# Minibinder design against a bacterial 3-oxoacyl-ACP reductase

The target is a bacterial 3-oxoacyl-ACP reductase, an enzyme of fatty acid synthesis. The sequence used here may represent only part of the protein.

Target sequence: MIERRYGKIINISSQAGRYASELAGPYYAAAKAGQLGFTRQLALKLGPYGIYVNAITPGVIISGPRVEKMWLTSTEKDRQEMVSKIPLRRLGMAEEIANVVVFLASDESSYITGVTIDVNGGRFMS

The binder is a minibinder of 87 residues.

Starting sequence: SSPFLYITVSDELEGDEDFQEAYSEFIDLSMEMSENGIPLSPSIIVKFVNVILNVDDADEEERKELLVEFISLISELKDALDKARSN

This is the structural model for those sequences.
């Protein structure tokens, strides 16, 4: 991995690594939080080699057709309860996570390393 | 992006040998594309992110369908490498 070339490492974690959630078990949350600590330490060590290390913590995402169907067949009450905790008042889309990955992989993020970017519609703010 | 790109995921792929092999091959190909100056297209990144975001909640049948998508994505990367090498 580490040769004499520049690179981008992007860790896809979860909001479970940022705060306690009834949707995640303790081992999953610990693993996701560990990825964030790893991100900082690797960024510190690899920065001198021109290797960037960042993390993304997705919130509640309509990731594909199965999740979309579950969302659309939920009652209006259940949908409102879910989005009431999200400032943007909607779930995210997989493309919105991918757009952040594309940004972090590009030269437009050339002074960003060691960060965790929460992509969650404002559900959690650190 | 001309730099190498390494996208990591959670340990949720452990215990699924077919997914781990596909993930490993995807990473190898993406690094080879970077070495050849070929960026991962946004559409490929979207497809990859969709697979990763769905694998945690997938049942056995859904995981088989996701694996098929993943293998198709790997074929797209191989085609991009082949075209670049045919200059």
């Amino acid at each position: 991995m580490i040769e004499r070339r520049y690179g981008k490492i992007i860790n896809i974690s979860s909001q479970a690594g940022r705060y306690a959630s009834e949707l995640a078990g303790p081992y999953y949350a610990a693993a996701k939080a560990g990825q964030l600590g790893f991100t900082r330490q690797l960024a510190l060590k690899l920065g001198p080699y021109g290797i960037y290390v960042n993390a993304i913590t997705p919130g509640v995402i309509i990731s594909g057709p199965r999740v979309e169907k579950m969302w659309l067949t939920s009652t209006e009450k259940d949908r409102q309860e879910m989005v009431s905790k999200i400032p943007l008042r909607r779930l995210g889309m997989a493309e919105e996570i991918a757009n952040v990955v594309v940004f972090l992989a590009s030269d437009e993020s050339s002074y960003i390393t060691g960060v965790t970017i929460d992509v969650n519609g404002g559900r959690f703010m650190s | 992006s001309s730099p190498f790109l390494y996208i990591t995921v959670s340990d949720e792929l452990e215990g699924d040998e077919d997914f781990q092999e596909a993930y490993s091959e995807f990473i190898d190909l993406s690094m080879e594309m970077s070495e050849n100056g070929i960026p991962l297209s946004p559409s490929i990144i979207v497809k990859f992110v969709n697979v990763i975001l769905n694998v945690d909640d997938a049942d056995e049948e859904e995981r088989k369908e996701l694996l098929v998508e993943f293998i198709s994505l790997i074929s797209e990367l191989k085609d991009a490498l082949d075209k670049a090498r045919s200059n």

The site centers on a target β-strand running from Gly7 to Ile12 and a hydrophobic helix face that includes Ala94, Ile97, Ala98, Val101 and Val102. Around these lie Tyr6, Lys32, Gln35 and the stretch from Ile61 to Val67. In the starting design, the binder's strand pairs with the target's through backbone hydrogen bonds, its second helix covers the hydrophobic face, and its third helix reaches target Arg66.

All structures and outcomes here reflect a computational prediction of the interface, and none comes from an experiment. Each mutant carries a substitution in the binder and is compared with the current lead, the best design up to that point.

## Asp11→Glu

In the presence of Asp11→Glu, predicted binding to the target appears unaffected. Binder Asp11 sits in the loop after the strand and makes no lasting contact with the target. Glutamate carries the same charge one methylene farther out and finds no partner either. The starting design remains the lead.

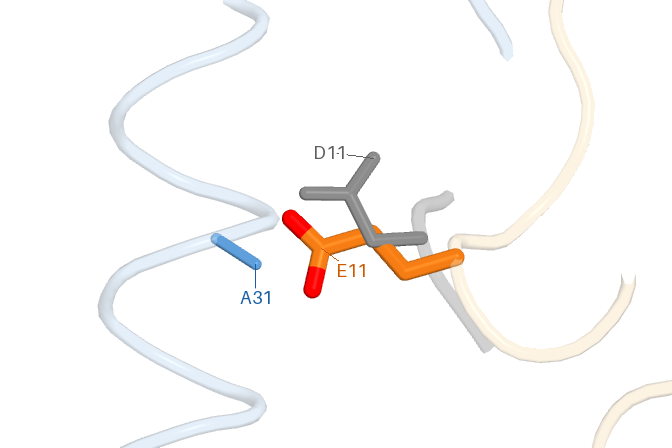
Asp11→Glu near target Ala31, with the old side chain in gray, the new one in orange and target residues in blue, as in all close-ups. The close-ups each come from a single predicted structure, whose polar contacts are dashed; some don't hold up in repeat predictions, and the text doesn't count them.

## Thr8→Asn

In silico, the Thr8→Asn mutant's affinity improves over the current lead. Binder Thr8, in the strand, forms backbone hydrogen bonds with target Ile10 and Ile12 and also hydrogen bonds to Asn11. Asparagine keeps all of this and additionally nestles against Asn11, which suggests that its flat amide fits this polar neighbor more closely.

Elsewhere, binder Phe4 gains contact with target Ile9, and binder Pro42 with target Val102. Asn8 is carried forward.

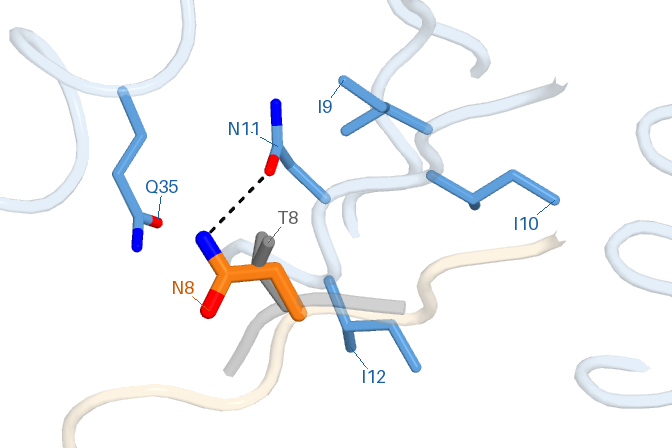
Thr8→Asn with target Ile9, Ile10, Asn11, Ile12 and Gln35.

## Ser2→Asp

With Ser2→Asp in place, binding is predicted to be weaker than for the current lead. In the binder's N-terminal loop, serine and aspartate alike only graze target Tyr6, so the local contacts do not explain the result. Binder Phe4 does lose its contact with target Ile9, which may reflect a small shift in the strand. Ser2 stays.

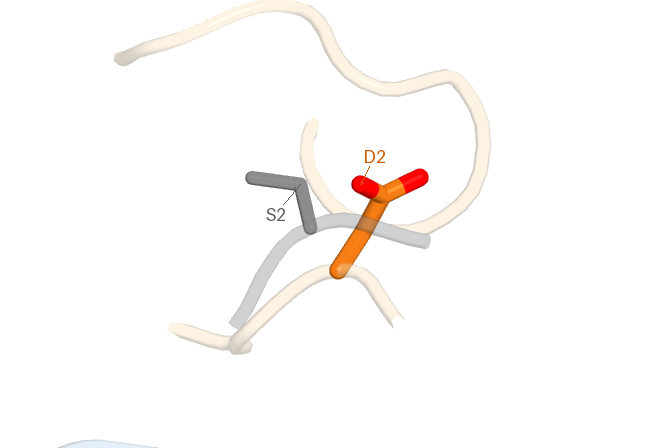
Ser2→Asp, with no target residue close enough to be drawn.

## Leu53→Gly

The Leu53→Gly mutant loses affinity in the prediction. Leu53, on the binder's second helix, rests against target Ala94 and Ile97. Glycine has no side chain to cover them and only brushes Ser63. The lost hydrophobic contact is the likely cause, and glycine also tends to destabilize helices. A new hydrogen bond from binder Asp11 to target Gln35 does not make up the difference, and Leu53 is retained.

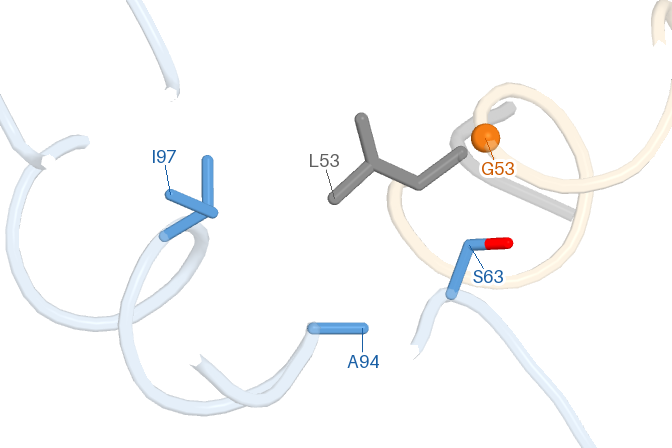
Leu53→Gly with target Ser63, Ala94 and Ile97.

## Asn8→Gln

In the presence of Asn8→Gln, modelled binding appears diminished. Glutamine preserves the backbone pairing with target Ile10 and Ile12 and still lies against Asn11, but it no longer hydrogen bonds to that residue. The extra methylene probably carries the amide out of position. Binder Phe4 also loses contact with target Ile9. The lead keeps Asn8.

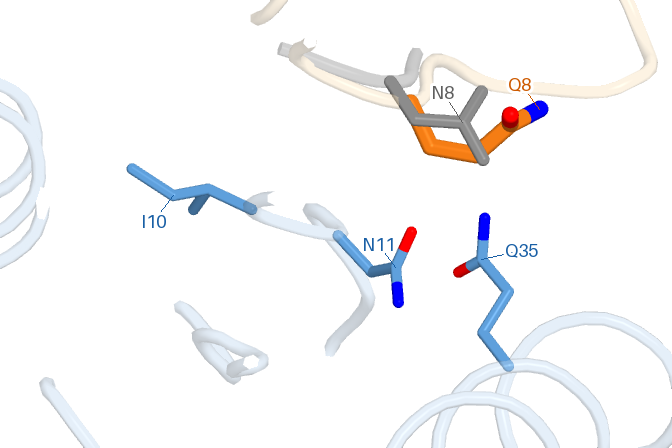
Asn8→Gln with target Ile10, Asn11 and Gln35.

## Ser1→Tyr

The computed affinity of the Ser1→Tyr mutant declines relative to the current lead. The binder's first residue has only glancing contact with the target, at Glu3 and Tyr6 as serine and at Arg4 and Tyr6 as tyrosine. The ring thus finds no firm seat. Binder Ile7 loses contact with target Val101, though it is unclear how a change at the terminus brings this about. The substitution is dropped.

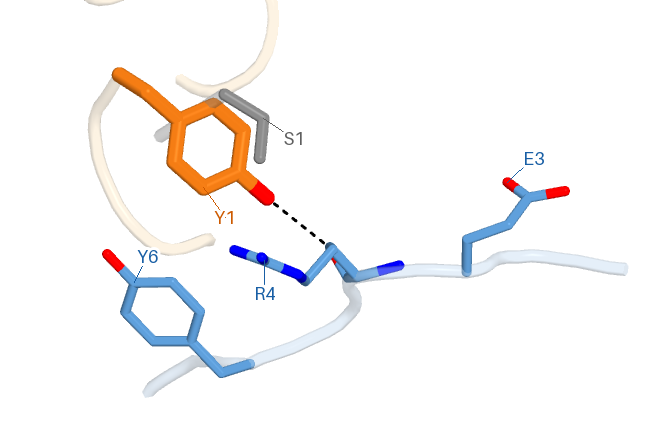
Ser1→Tyr with target Glu3, Arg4 and Tyr6.

## Pro3→Arg

With Pro3→Arg in place, expected binding is weaker than for the current lead. Binder Pro3 lies just before the strand and leans on target Tyr6, as does the arginine. The binder's terminus even gains contacts, with a backbone hydrogen bond from Ser1 to target Asp107 and Ser2 settling against target Lys8.

However, binder Phe4 again loses target Ile9. Proline's rigid backbone may help position the start of the strand in a way that arginine cannot. Pro3 stays.

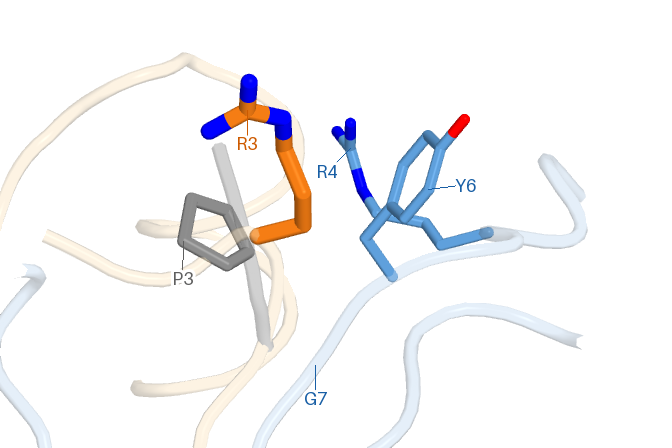
Pro3→Arg with target Arg4, Tyr6 and Gly7.

## Asn8→His

The Asn8→His mutant is predicted to keep its affinity. Histidine reproduces asparagine's backbone pairing, its hydrogen bond to target Asn11 and its close fit against that residue. Both side chains present a flat polar group at a similar distance from the backbone.

The variants at this position suggest that the hydrogen bond and the close fit matter together, since threonine has only the former and glutamine only the latter. With no gain from histidine, Asn8 remains.

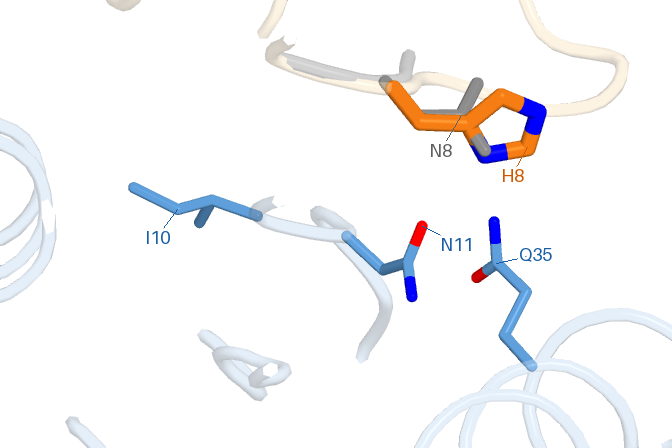
Asn8→His with target Ile10, Asn11 and Gln35.

## Glu12→Tyr

In the presence of Glu12→Tyr, predicted binding appears enhanced. Binder Glu12, in the loop beyond the strand, forms a salt bridge with target Lys32. Tyrosine gives that up, lying instead against target Ile12 and hydrogen bonding to the backbone of Ser13.

Tyrosine can cover a hydrophobic side chain with its ring while its hydroxyl meets a polar group. That combination is plausibly worth more than a salt bridge that must compete with water. Tyr12 joins Asn8 in the lead.

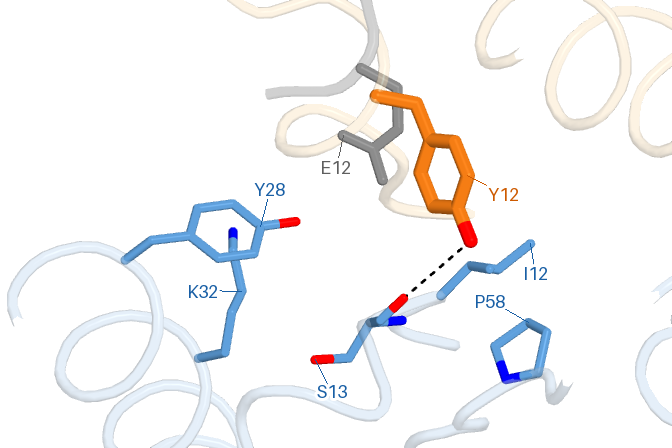
Glu12→Tyr with target Ile12, Ser13, Tyr28, Lys32 and Pro58.

## Met31→Ile

In silico, the Met31→Ile mutant's affinity falls below that of the current lead. Met31, on the binder's first helix, just reaches target Arg5, whereas isoleucine makes no persistent target contact. Binder Val49 meanwhile gains contact with target Ile97. These small changes do not readily explain the decline, and a β-branched residue may simply suit this helix less well. Met31 is kept.

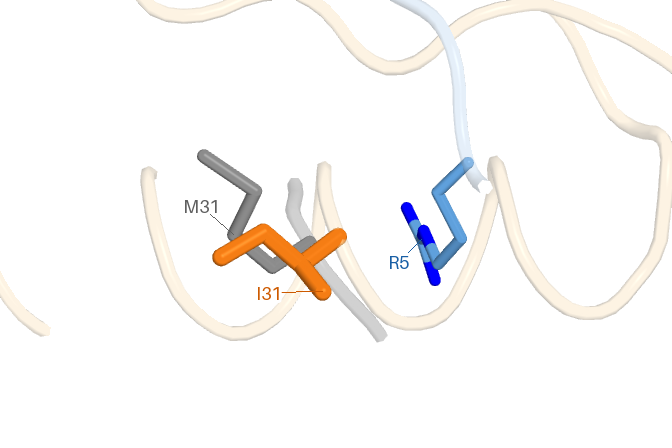
Met31→Ile with target Arg5.

## Phe4→Ile

With Phe4→Ile in place, binding is predicted to be far weaker than for the current lead. Binder Phe4 lies among target Arg5, Tyr6, Gly7, Ile9 and Ile51, and its backbone hydrogen bonds to Tyr6 and Lys8. Isoleucine loses those side-chain contacts and touches Met1 and Arg4 instead, while its backbone pairs only with Lys8.

Farther away, binder Asp57 loses target Val67, although binder Val49 gains target Ile97. Hydrophobicity alone seems insufficient at position 4, where the broad ring probably both fills the site and holds the end of the strand in place. Phe4 stays.

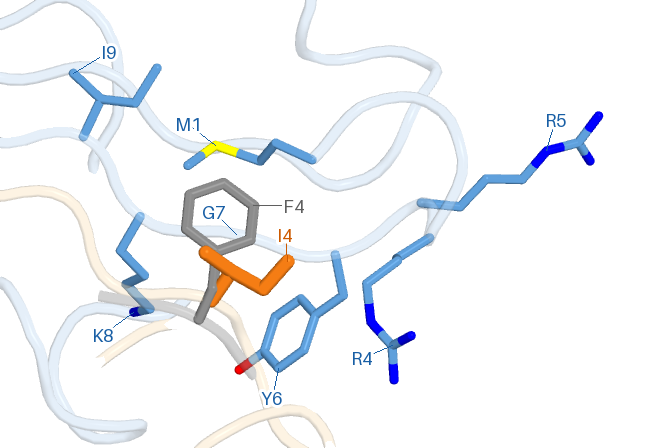
Phe4→Ile with target Met1, Arg4, Arg5, Tyr6, Gly7, Lys8 and Ile9.

## Val49→Phe

The Val49→Phe mutant holds about the same computed affinity as the current lead. Val49, on the binder's second helix, contacts target Ala98 and Val101, and phenylalanine extends this to Ile12 and Ile97. Binder Ile45 also gains target Ala98, and binder Asn54 forms hydrogen bonds to target Ser63 and the Gly64 backbone.

In exchange, binder Leu53 loses target Ile61, and binder Asp57 loses both its hydrogen bond to target Ser63 and its contact with Val67. The larger ring seems to reseat the helix, with gains and losses cancelling. Val49 is retained.

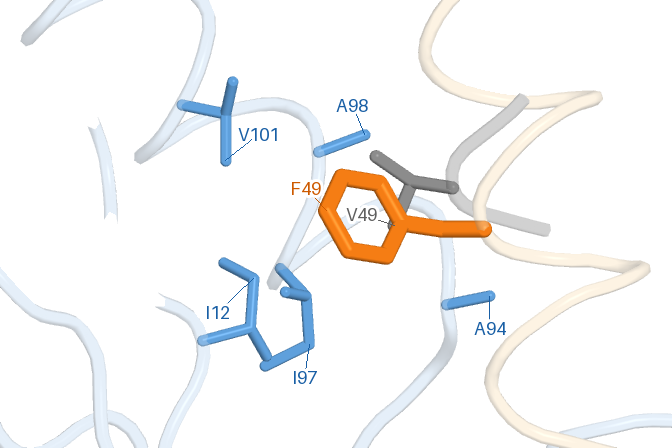
Val49→Phe with target Ile12, Ala94, Ile97, Ala98 and Val101.

## Glu62→Asp

In the presence of Glu62→Asp, modelled binding appears essentially unchanged. Glu62, on the binder's third helix, lies along target Arg66 and forms a salt bridge with it, while the shorter aspartate scarcely reaches it. Binder Asn54 gains a hydrogen bond to the target Gly64 backbone, and binder Leu53 loses target Ile61. The salt bridge may contribute little, or the other changes may offset its loss. The lead keeps Glu62.

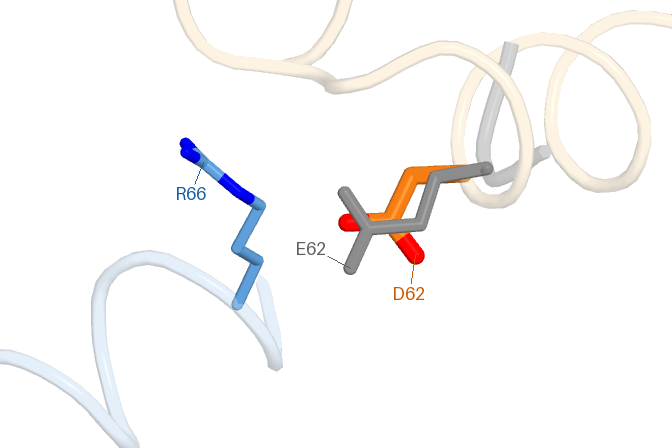
Glu62→Asp with target Arg66.

## Ile45→Arg

The Ile45→Arg mutant's predicted affinity drops sharply relative to the current lead. Ile45, on the binder's second helix, sits against target Val101 and Val102. With arginine there, the binder cannot be placed reliably on the target, so no new contacts can be described. A long, charged side chain is probably incompatible with this nonpolar patch. Ile45 stays.

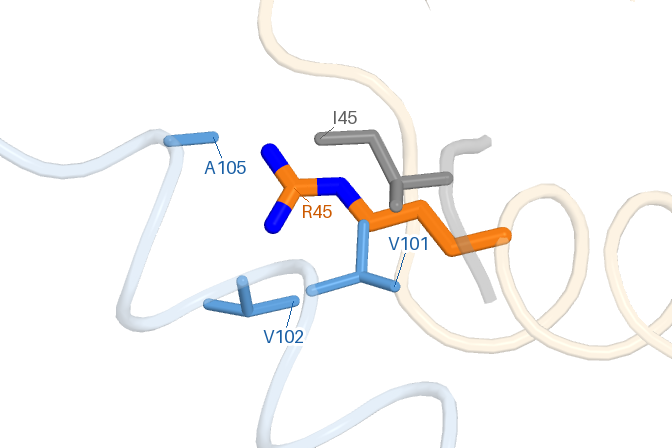
Ile45→Arg with target Val101, Val102 and Ala105.

## Asn54→Gln

With Asn54→Gln in place, binding is expected to be stronger than for the current lead. In that lead, Asn54 on the binder's second helix only skims target Ser63, Gly64 and Pro65. Glutamine settles against Gly64, where the lack of a side chain leaves the backbone accessible. Its added reach probably closes a gap, and glutamine is also generally better suited to helices. Gln54 is carried forward with Asn8 and Tyr12.

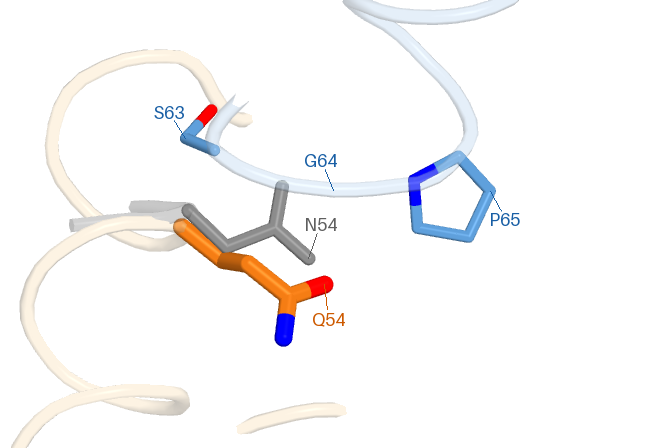
Asn54→Gln with target Ser63, Gly64 and Pro65.

## Asp11→Glu, revisited

The Asp11→Glu mutant of this lead keeps its predicted affinity. Unlike in the starting design, binder Asp11 now lies against target Lys32, forms a salt bridge with it and hydrogen bonds to Gln35. Glutamate trades these contacts for a hydrogen bond to the backbone of target Ser14. The loop seems to accept either polar arrangement, and Asp11 remains.

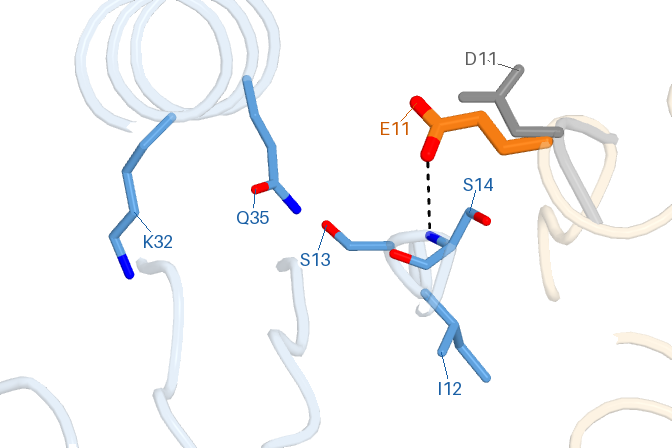
Asp11→Glu with target Ile12, Ser13, Ser14, Lys32 and Gln35.

## What the target wants from a binder

The best design combines Thr8→Asn, Glu12→Tyr and Asn54→Gln. It is predicted to bind far better than the starting design, and its interface is modelled with confidence.

Final sequence: SSPFLYINVSDYLEGDEDFQEAYSEFIDLSMEMSENGIPLSPSIIVKFVNVILQVDDADEEERKELLVEFISLISELKDALDKARSN

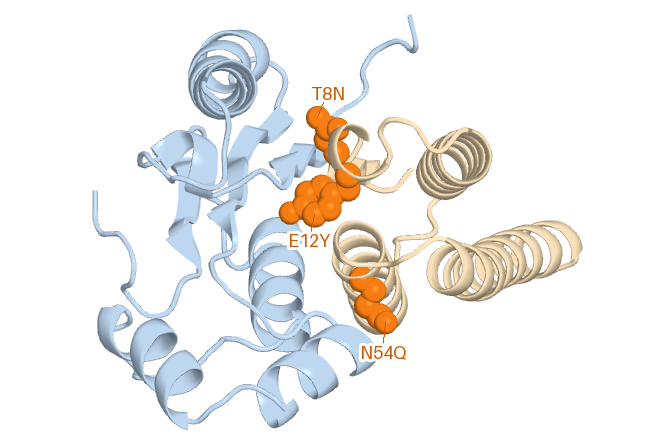
The final complex, with the target in pale blue, the binder in pale orange and the side chains that differ from the start as orange spheres.

The predictions favor a binder strand, spanning positions 4 to 8, that pairs with the target backbone from Tyr6 to Ile12. Position 4 prefers phenylalanine's ring, reaching target Ile9 and Ile51. Position 8 suits a compact, flat polar side chain, asparagine or histidine, that both fits against target Asn11 and hydrogen bonds to it. In the following loop, tyrosine at position 12 covers target Ile12 and reaches the Ser13 backbone.

On the binder's second helix, the predictions favor nonpolar side chains at positions 45, 49 and 53, facing target Ala94, Ile97, Ala98, Val101 and Val102. Position 49 accepts valine or phenylalanine, and position 54 benefits from glutamine's reach toward target Gly64. The acidic residues at positions 11 and 62 are more forgiving, as each can give up its salt bridge in a swap between aspartate and glutamate with little predicted effect.

The changes most strongly disfavored are a charged arginine at position 45 and isoleucine in place of the ring at position 4. The predictions also argue against glycine at 53, glutamine at 8 and isoleucine at 31. Even the lightly engaged N-terminus calls for care, since every substitution tried at positions 1 to 3 lowers predicted binding and costs the binder's strand a hydrophobic contact.